The target is a phage tail assembly protein from Sutterellaceae, or possibly one domain of it.

Target sequence: MKPVEVILKTPVTYKGTTFEKLSFRVPILADVKALKMMGDEKTNAEAFDHVMQYAQRLCTTIEPAAFGQVTVEDSMAIAKAITPLFGVPPVGEND

Starting nanobody, numbered sequentially along the chain: DVQLQASGGGSVQAGGSLRLSCVASQNLSQFFAIGWYRQVPGSQRERVALIRIGSIEYAGSVEGRFTISRDNAKNSIYLQMNNLKPEDSAVYYCRAMNPFIYWGQGTQVTVSS

A model of the two together, with the target as the first chain:
């Protein structure tokens, strides 16, 4: 998987710098150990919270403290954009 | 919006086999997880088998008898159910997550003794 970029509809200004685009790195095993694997959530609220914890950890452009300024609309775009980084692996038995 | 279409249910005698299929309206790589759940009337839906990155997990009651698999080209997952028991009787649902939870329509599996 390659890193992903998300263009914000509402740029974030943090400590005097304006960010119009966020970048997210590919997750590694340490990220999964810290936040646990997604996929077993029981509610959409739990699922969204979990994916946003990953977004904050994987983001390479702004600090977690700045995520409070990301709009709900942009946070939903982020959640959708980083989903492929966790894509379901192939199982080759029944092609 | 994600659509999931499950099929393959039916009636069999104990010891028999069935194969369930679920077709998604999107590439399976767009999901964090995809799998099978089942429900007996009056109970909550329970997880049967789950595919996610790095793992395939089964409920203890079906381990060794059921096998989940996928065909990425057909946007499909399958549940091969062998050595079926009456307690496997339930409505089976496929579920996918990206990050939102989506359910398919149920397919009835009935195992008579």
């Amino acid at each position: 998987m390659k890193p992903v970029e998300v263009i914000l509809k509402t740029p974030v200004t943090y400590k005097g710098t304006t960010f119009e685009k966020l970048s997210f790195r590919v997750p590694i095993l340490a990220d999964v150990k810290a936040l646990k694997m997604m996929g077993d959530e029981k509610t959409n609220a739990e699922a969204f919270d979990h994916v946003m914890q990953y977004a904050q950890r994987l983001c390479t452009t702004i600090e977690p403290a700045a995520f409070g300024q990301v709009t709900v609309e942009d946070s939903m775009a982020i959640a959708k954009a980083i989903t492929p980084l966790f894509g379901v692996p192939p199982v080759g038995e029944n092609d | 919006d994600v659509q999931l279409q499950a099929s393959g249910g039916g009636s069999v005698q104990a010891g028999g086999s069935l194969r369930l299929s679920c077709v998604a309206s999107q590439n399976l790589s767009q999901f964090f997880a995809i799998g099978w759940y089942r429900q007996v009337p009056g109970s909550q839906r329970e997880r049967v088998a789950l595919i996610r990155i790095g793992s395939i997990e089964y409920a203890g009651s079906v381990e060794g008898r059921f096998t989940i698999s996928r065909d990425n080209a057909k946007n499909s997952i399958y549940l091969q159910m062998n050595n079926l028991k009456p307690e496997d009787s339930a409505v089976y649902y496929c579920r996918a997550m990206n990050p939102f939870i989506y359910w398919g329509q149920g397919t009835q599996v009935t195992v008579s003794s």

All structures and outcomes here are computed predictions, not measurements.

The first candidate combines I53V in CDR2 with P99F in CDR3 and ranks about the same as the starting design, which remains the working design. V53 trades target M37 and F86 for P89. The proline touched only target V51, whereas F99 also reaches F48, A79 and K80, with no net benefit for the pair.

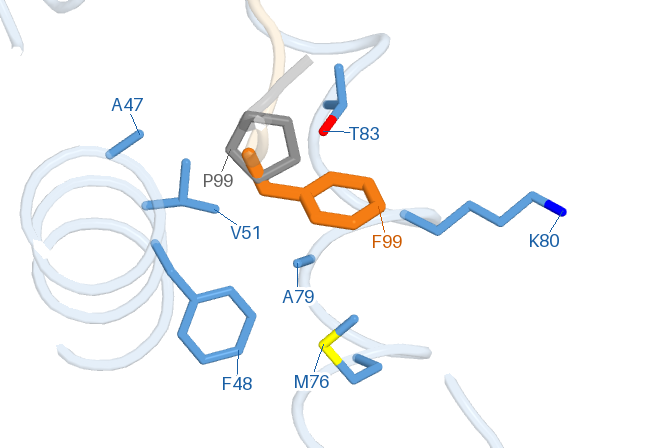
P99F near target F48, V51, A79 and K80, with the old side chain gray, the new one orange and target residues blue. Each close-up shows one of several predicted models, with close polar atoms joined by dashes; the text goes by what most predictions agree on, which may be fewer bonds.

M97R, in CDR3, ranks worse and is dropped. The methionine lay against target G39, E41 and A47. The arginine candidate has no reliable placement, so contacts cannot explain the loss.

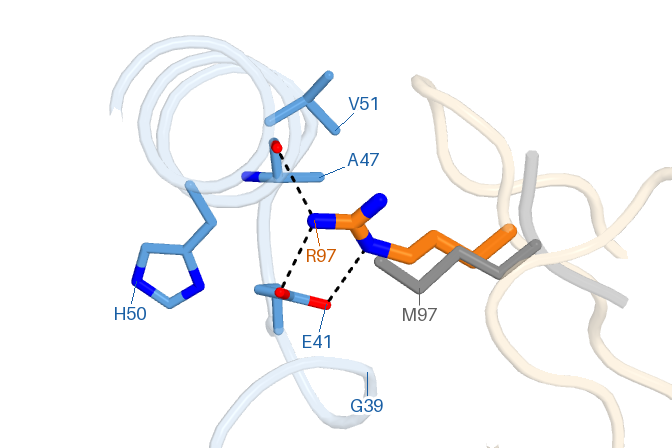
M97R near target G39, E41 and A47.

With P99E and I101L in CDR3, the modelled interface is about as good as before, and neither is kept. E99 leaves target V51 for F48 and A79, forming a backbone hydrogen bond with F48. L101 preserves the isoleucine's contacts with target K42, T43 and N44 and adds E41.

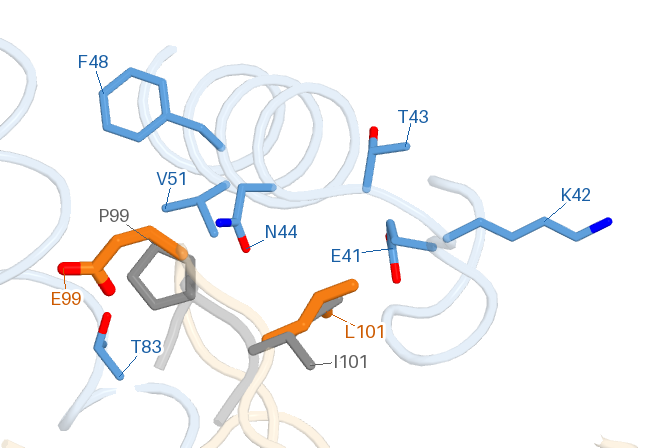
P99E and I101L near target K42, T43, N44 and F48.

Pairing Q30L in CDR1 with R95L in CDR3 is predicted to impair binding severely, and the pair is discarded. No dependable pose emerges. Q30 only grazed target T83, but R95 hydrogen-bonded to the target backbone at G39 and E41. A leucine side chain cannot do this, making R95L the likelier cause.

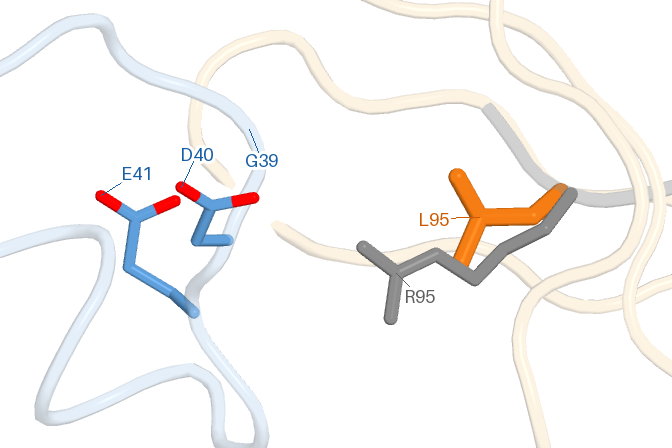
R95L near target G39, D40 and E41.

P99V with I101Y ranks far worse and is also set aside. Binder I101 sat against target K42 and T43, where a tyrosine ring may be too bulky, though the pose is too uncertain to tell.

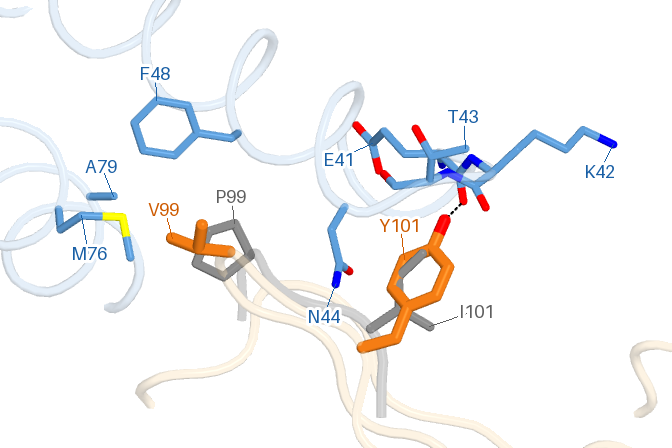
I101Y and P99V near target K42, T43, N44 and A79.

Combining F32I in CDR1 with P99V improves the modelled interface, and this becomes the working design. I32 retains target M38 and T83 but gives up the phenylalanine's contacts with V51 and F86. V99 moves from target V51 to the helical residues A79 and K80. These compact hydrophobic side chains may fit well together, although their contributions cannot be separated. Valine's presence here also points to I101Y as the previous candidate's problem.

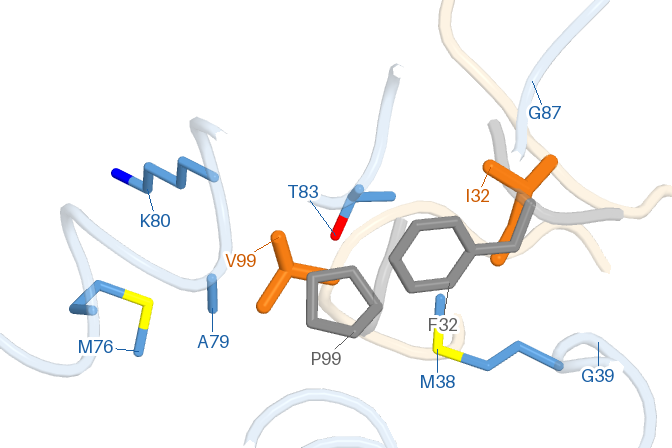
F32I and P99V near target M38, A79, K80 and T83.

I53S and S55N, both in CDR2, outperform the working design in silico and are carried forward. S53 touches target M37 as the isoleucine did, and binder position 55 makes no lasting contact either way. Binder I32 gains target G87 while M97 loses A47, changes that do not clearly account for the improvement.

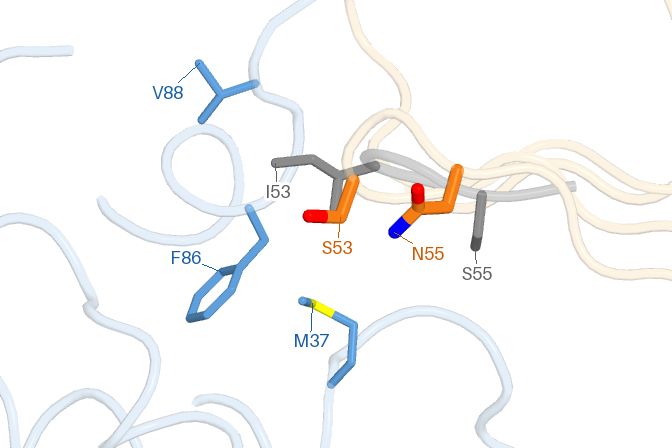
I53S and S55N near target M37, F86 and V88.

The modelled interface deteriorates with L50Y in CDR2 plus M97H, so neither is retained. Y50 replaces packing against target D40 with a hydrogen bond to the G39 backbone. H97 contacts target G39 and A47 and hydrogen-bonds to E41. However, binder Y37 loses its bond to target D40, and binder A33 loses G39, suggesting that the rings disturb the fit around this loop.

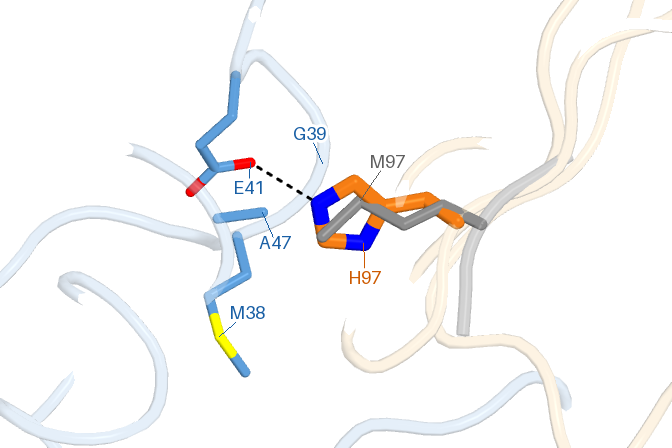
M97H near target G39, E41 and A47.

M97Y alone ranks far worse and is rejected. The methionine rested on target G39 and E41; tyrosine keeps G39 and adds M38 and A47, but loses E41. A rigid ring may suit this spot less well than a flexible chain.

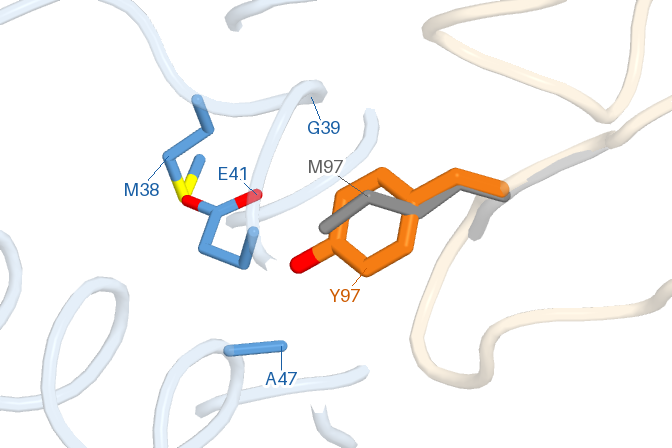
M97Y near target M38, G39, E41 and A47.

I32W with V99W underperforms in silico, leaving the working design unchanged. W32 keeps target M38 and T83 but loses F86 and G87. W99 keeps target A79 and K80 and exchanges T83 for F48, including a backbone hydrogen bond. Binder L50 also loses target D40, so the added bulk may displace neighboring contacts.

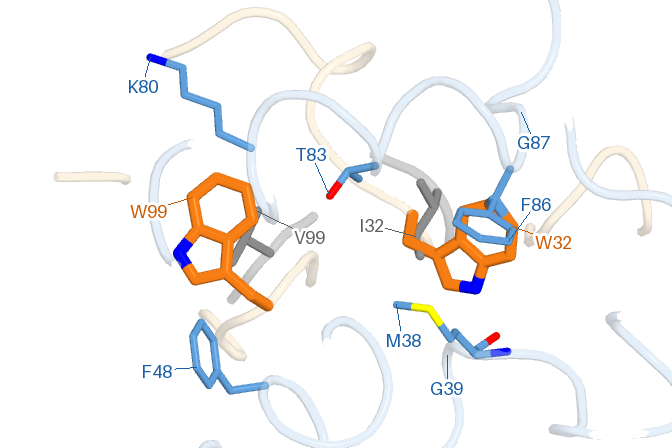
V99W and I32W near target M38, F48, K80 and T83.

R52K in CDR2 together with V99S is predicted to impair binding and is not adopted. R52 hydrogen-bonded to the backbone of target M37 and M38, whereas lysine reaches only M38. S99 leaves target A79, K80 and T83 for F48 and V51. The pose shifts, and binder Y37 loses its bond to target D40. Either mutation could be responsible.

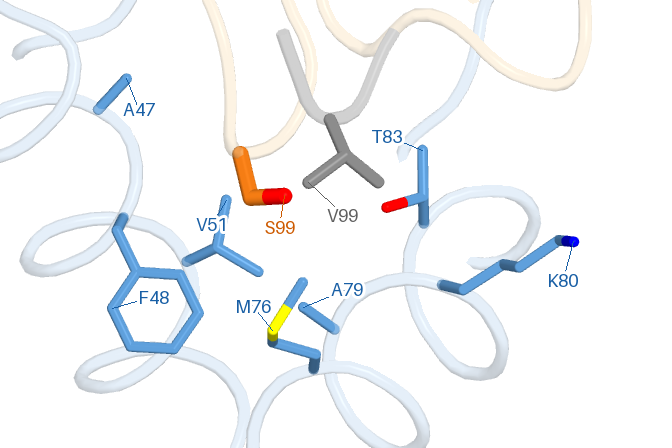
V99S near target F48, V51, A79 and K80.

I34L, in CDR1, ranks better and enters the working design. Neither residue touches the target consistently, and the only other change is that binder R70 loses target P90. The contacts do not explain the gain, which may reflect packing within the nanobody.

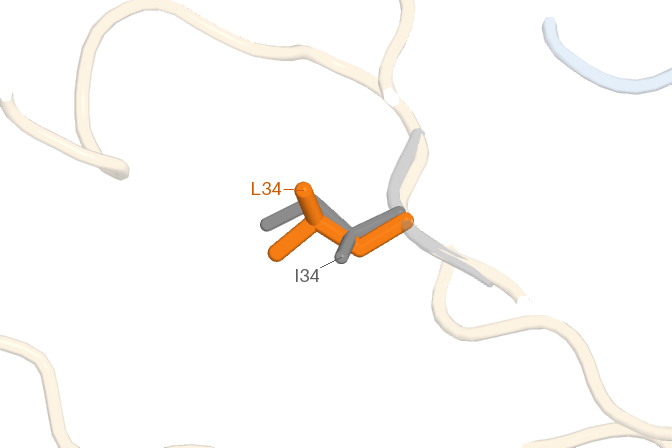
I34L, with no target residue close enough to be drawn.

With M97I, the modelled interface deteriorates sharply, so methionine stays. Isoleucine keeps target E41 but loses G39, while binder Y37 and L50 both lose target D40. The shorter, branched side chain may seat poorly against this loop.

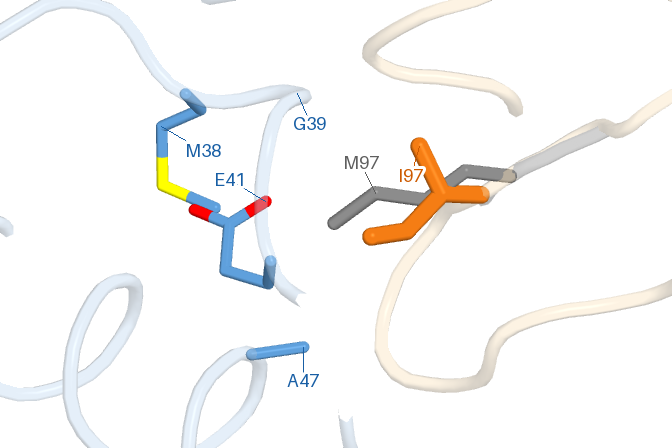
M97I near target G39, E41 and A47.

I51L in CDR2 with R95K is predicted to improve binding, and both join the working design. Binder position 51 makes no stable target contact before or after. K95 preserves the arginine's hydrogen bonds to the target backbone at G39 and E41, consistent with a need for a long donor side chain. Binder S53 and W103 gain bonds to the backbone of target F86 and K42, respectively. Neither mutation can be credited alone.

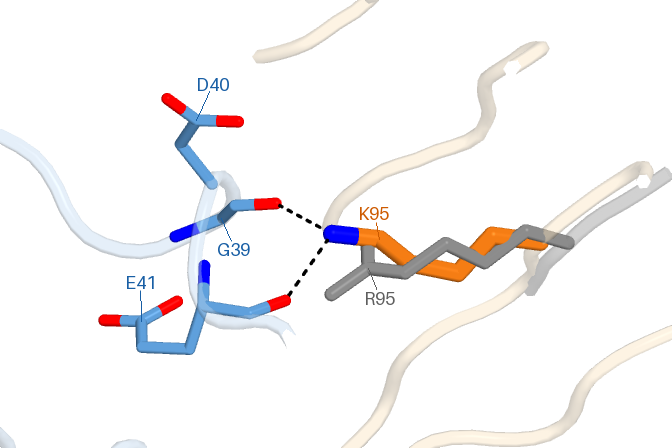
R95K near target G39, D40 and E41.

I32L plus V99I underperforms by a wide margin in silico and is discarded. L32 keeps target T83 and gains M38 but loses F86 and G87. I99 adds target T83 to the valine's A79 and K80, while binder S53 loses its bond to target F86. Even conservative changes of shape may unsettle the contacts around the end of this helix.

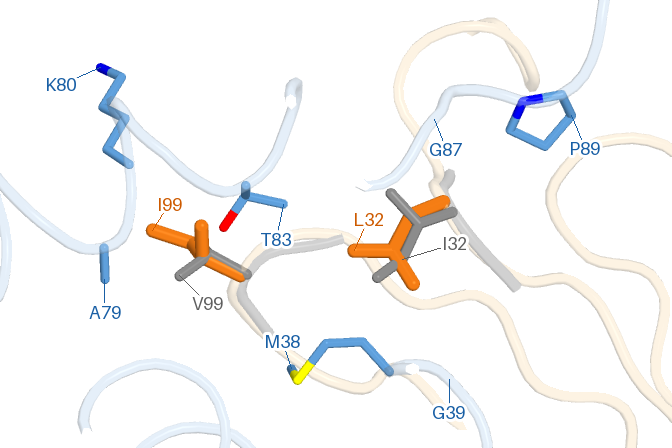
I32L and V99I near target M38, A79, K80, T83 and G87.

M97N ranks worse and is not kept. The methionine packed against target G39, whereas the shorter, polar asparagine only brushes G39 and E41, probably leaving the loop less well supported.

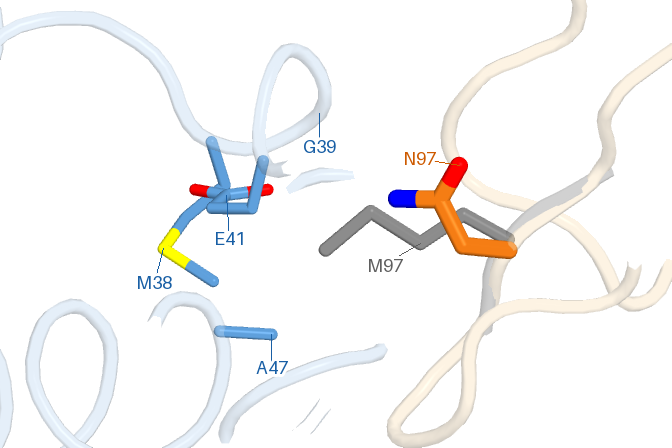
M97N near target G39, E41 and A47.

The best design overall carries F32I, I34L, I51L, I53S, S55N, R95K and P99V. It ranks far better than the start, and its interface is predicted with confidence.

Final sequence: DVQLQASGGGSVQAGGSLRLSCVASQNLSQFIALGWYRQVPGSQRERVALLRSGNIEYAGSVEGRFTISRDNAKNSIYLQMNNLKPEDSAVYYCKAMNVFIYWGQGTQVTVSS

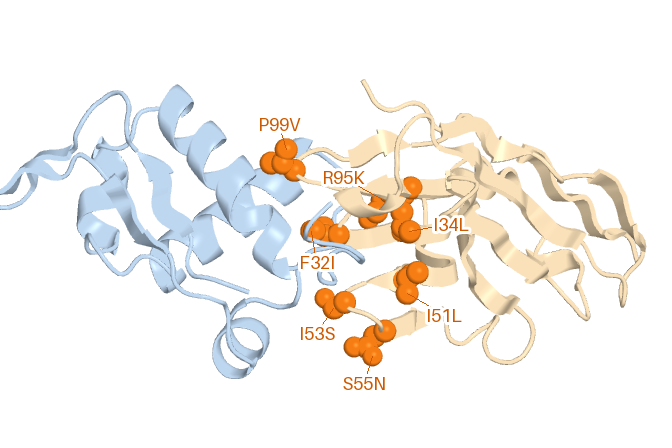
The final complex, with the target pale blue, the binder pale orange and side chains that differ from the start as orange spheres.

The predictions favor a binder that grips the target's M37–T43 loop, largely through its backbone. Long hydrogen-bond donors suit this task: binder R52 serves target M37 and M38, and K95 serves G39 and E41. Target D40 takes a salt bridge from framework R47 and a hydrogen bond from Y37, while framework W103 bonds to target K42. Binder A33, L50 and M97 pack around target G39, with flexible, unbranched methionine preferred at 97 over every replacement tried. An aliphatic residue at binder 101 covers target E41–T43 and bonds through its backbone to N44.

Along the target's A79–G87 stretch, the predictions favor compact, branched I32 and V99, with small, polar S53 bonding to the F86 backbone. Leucines at binder 34 and 51 belong to better-ranked designs without steady target contact. The changes to avoid are replacing M97 and, on the evidence of paired mutations, removing the donor at 95, placing tyrosine at 101, or enlarging or reshaping I32 and V99 together.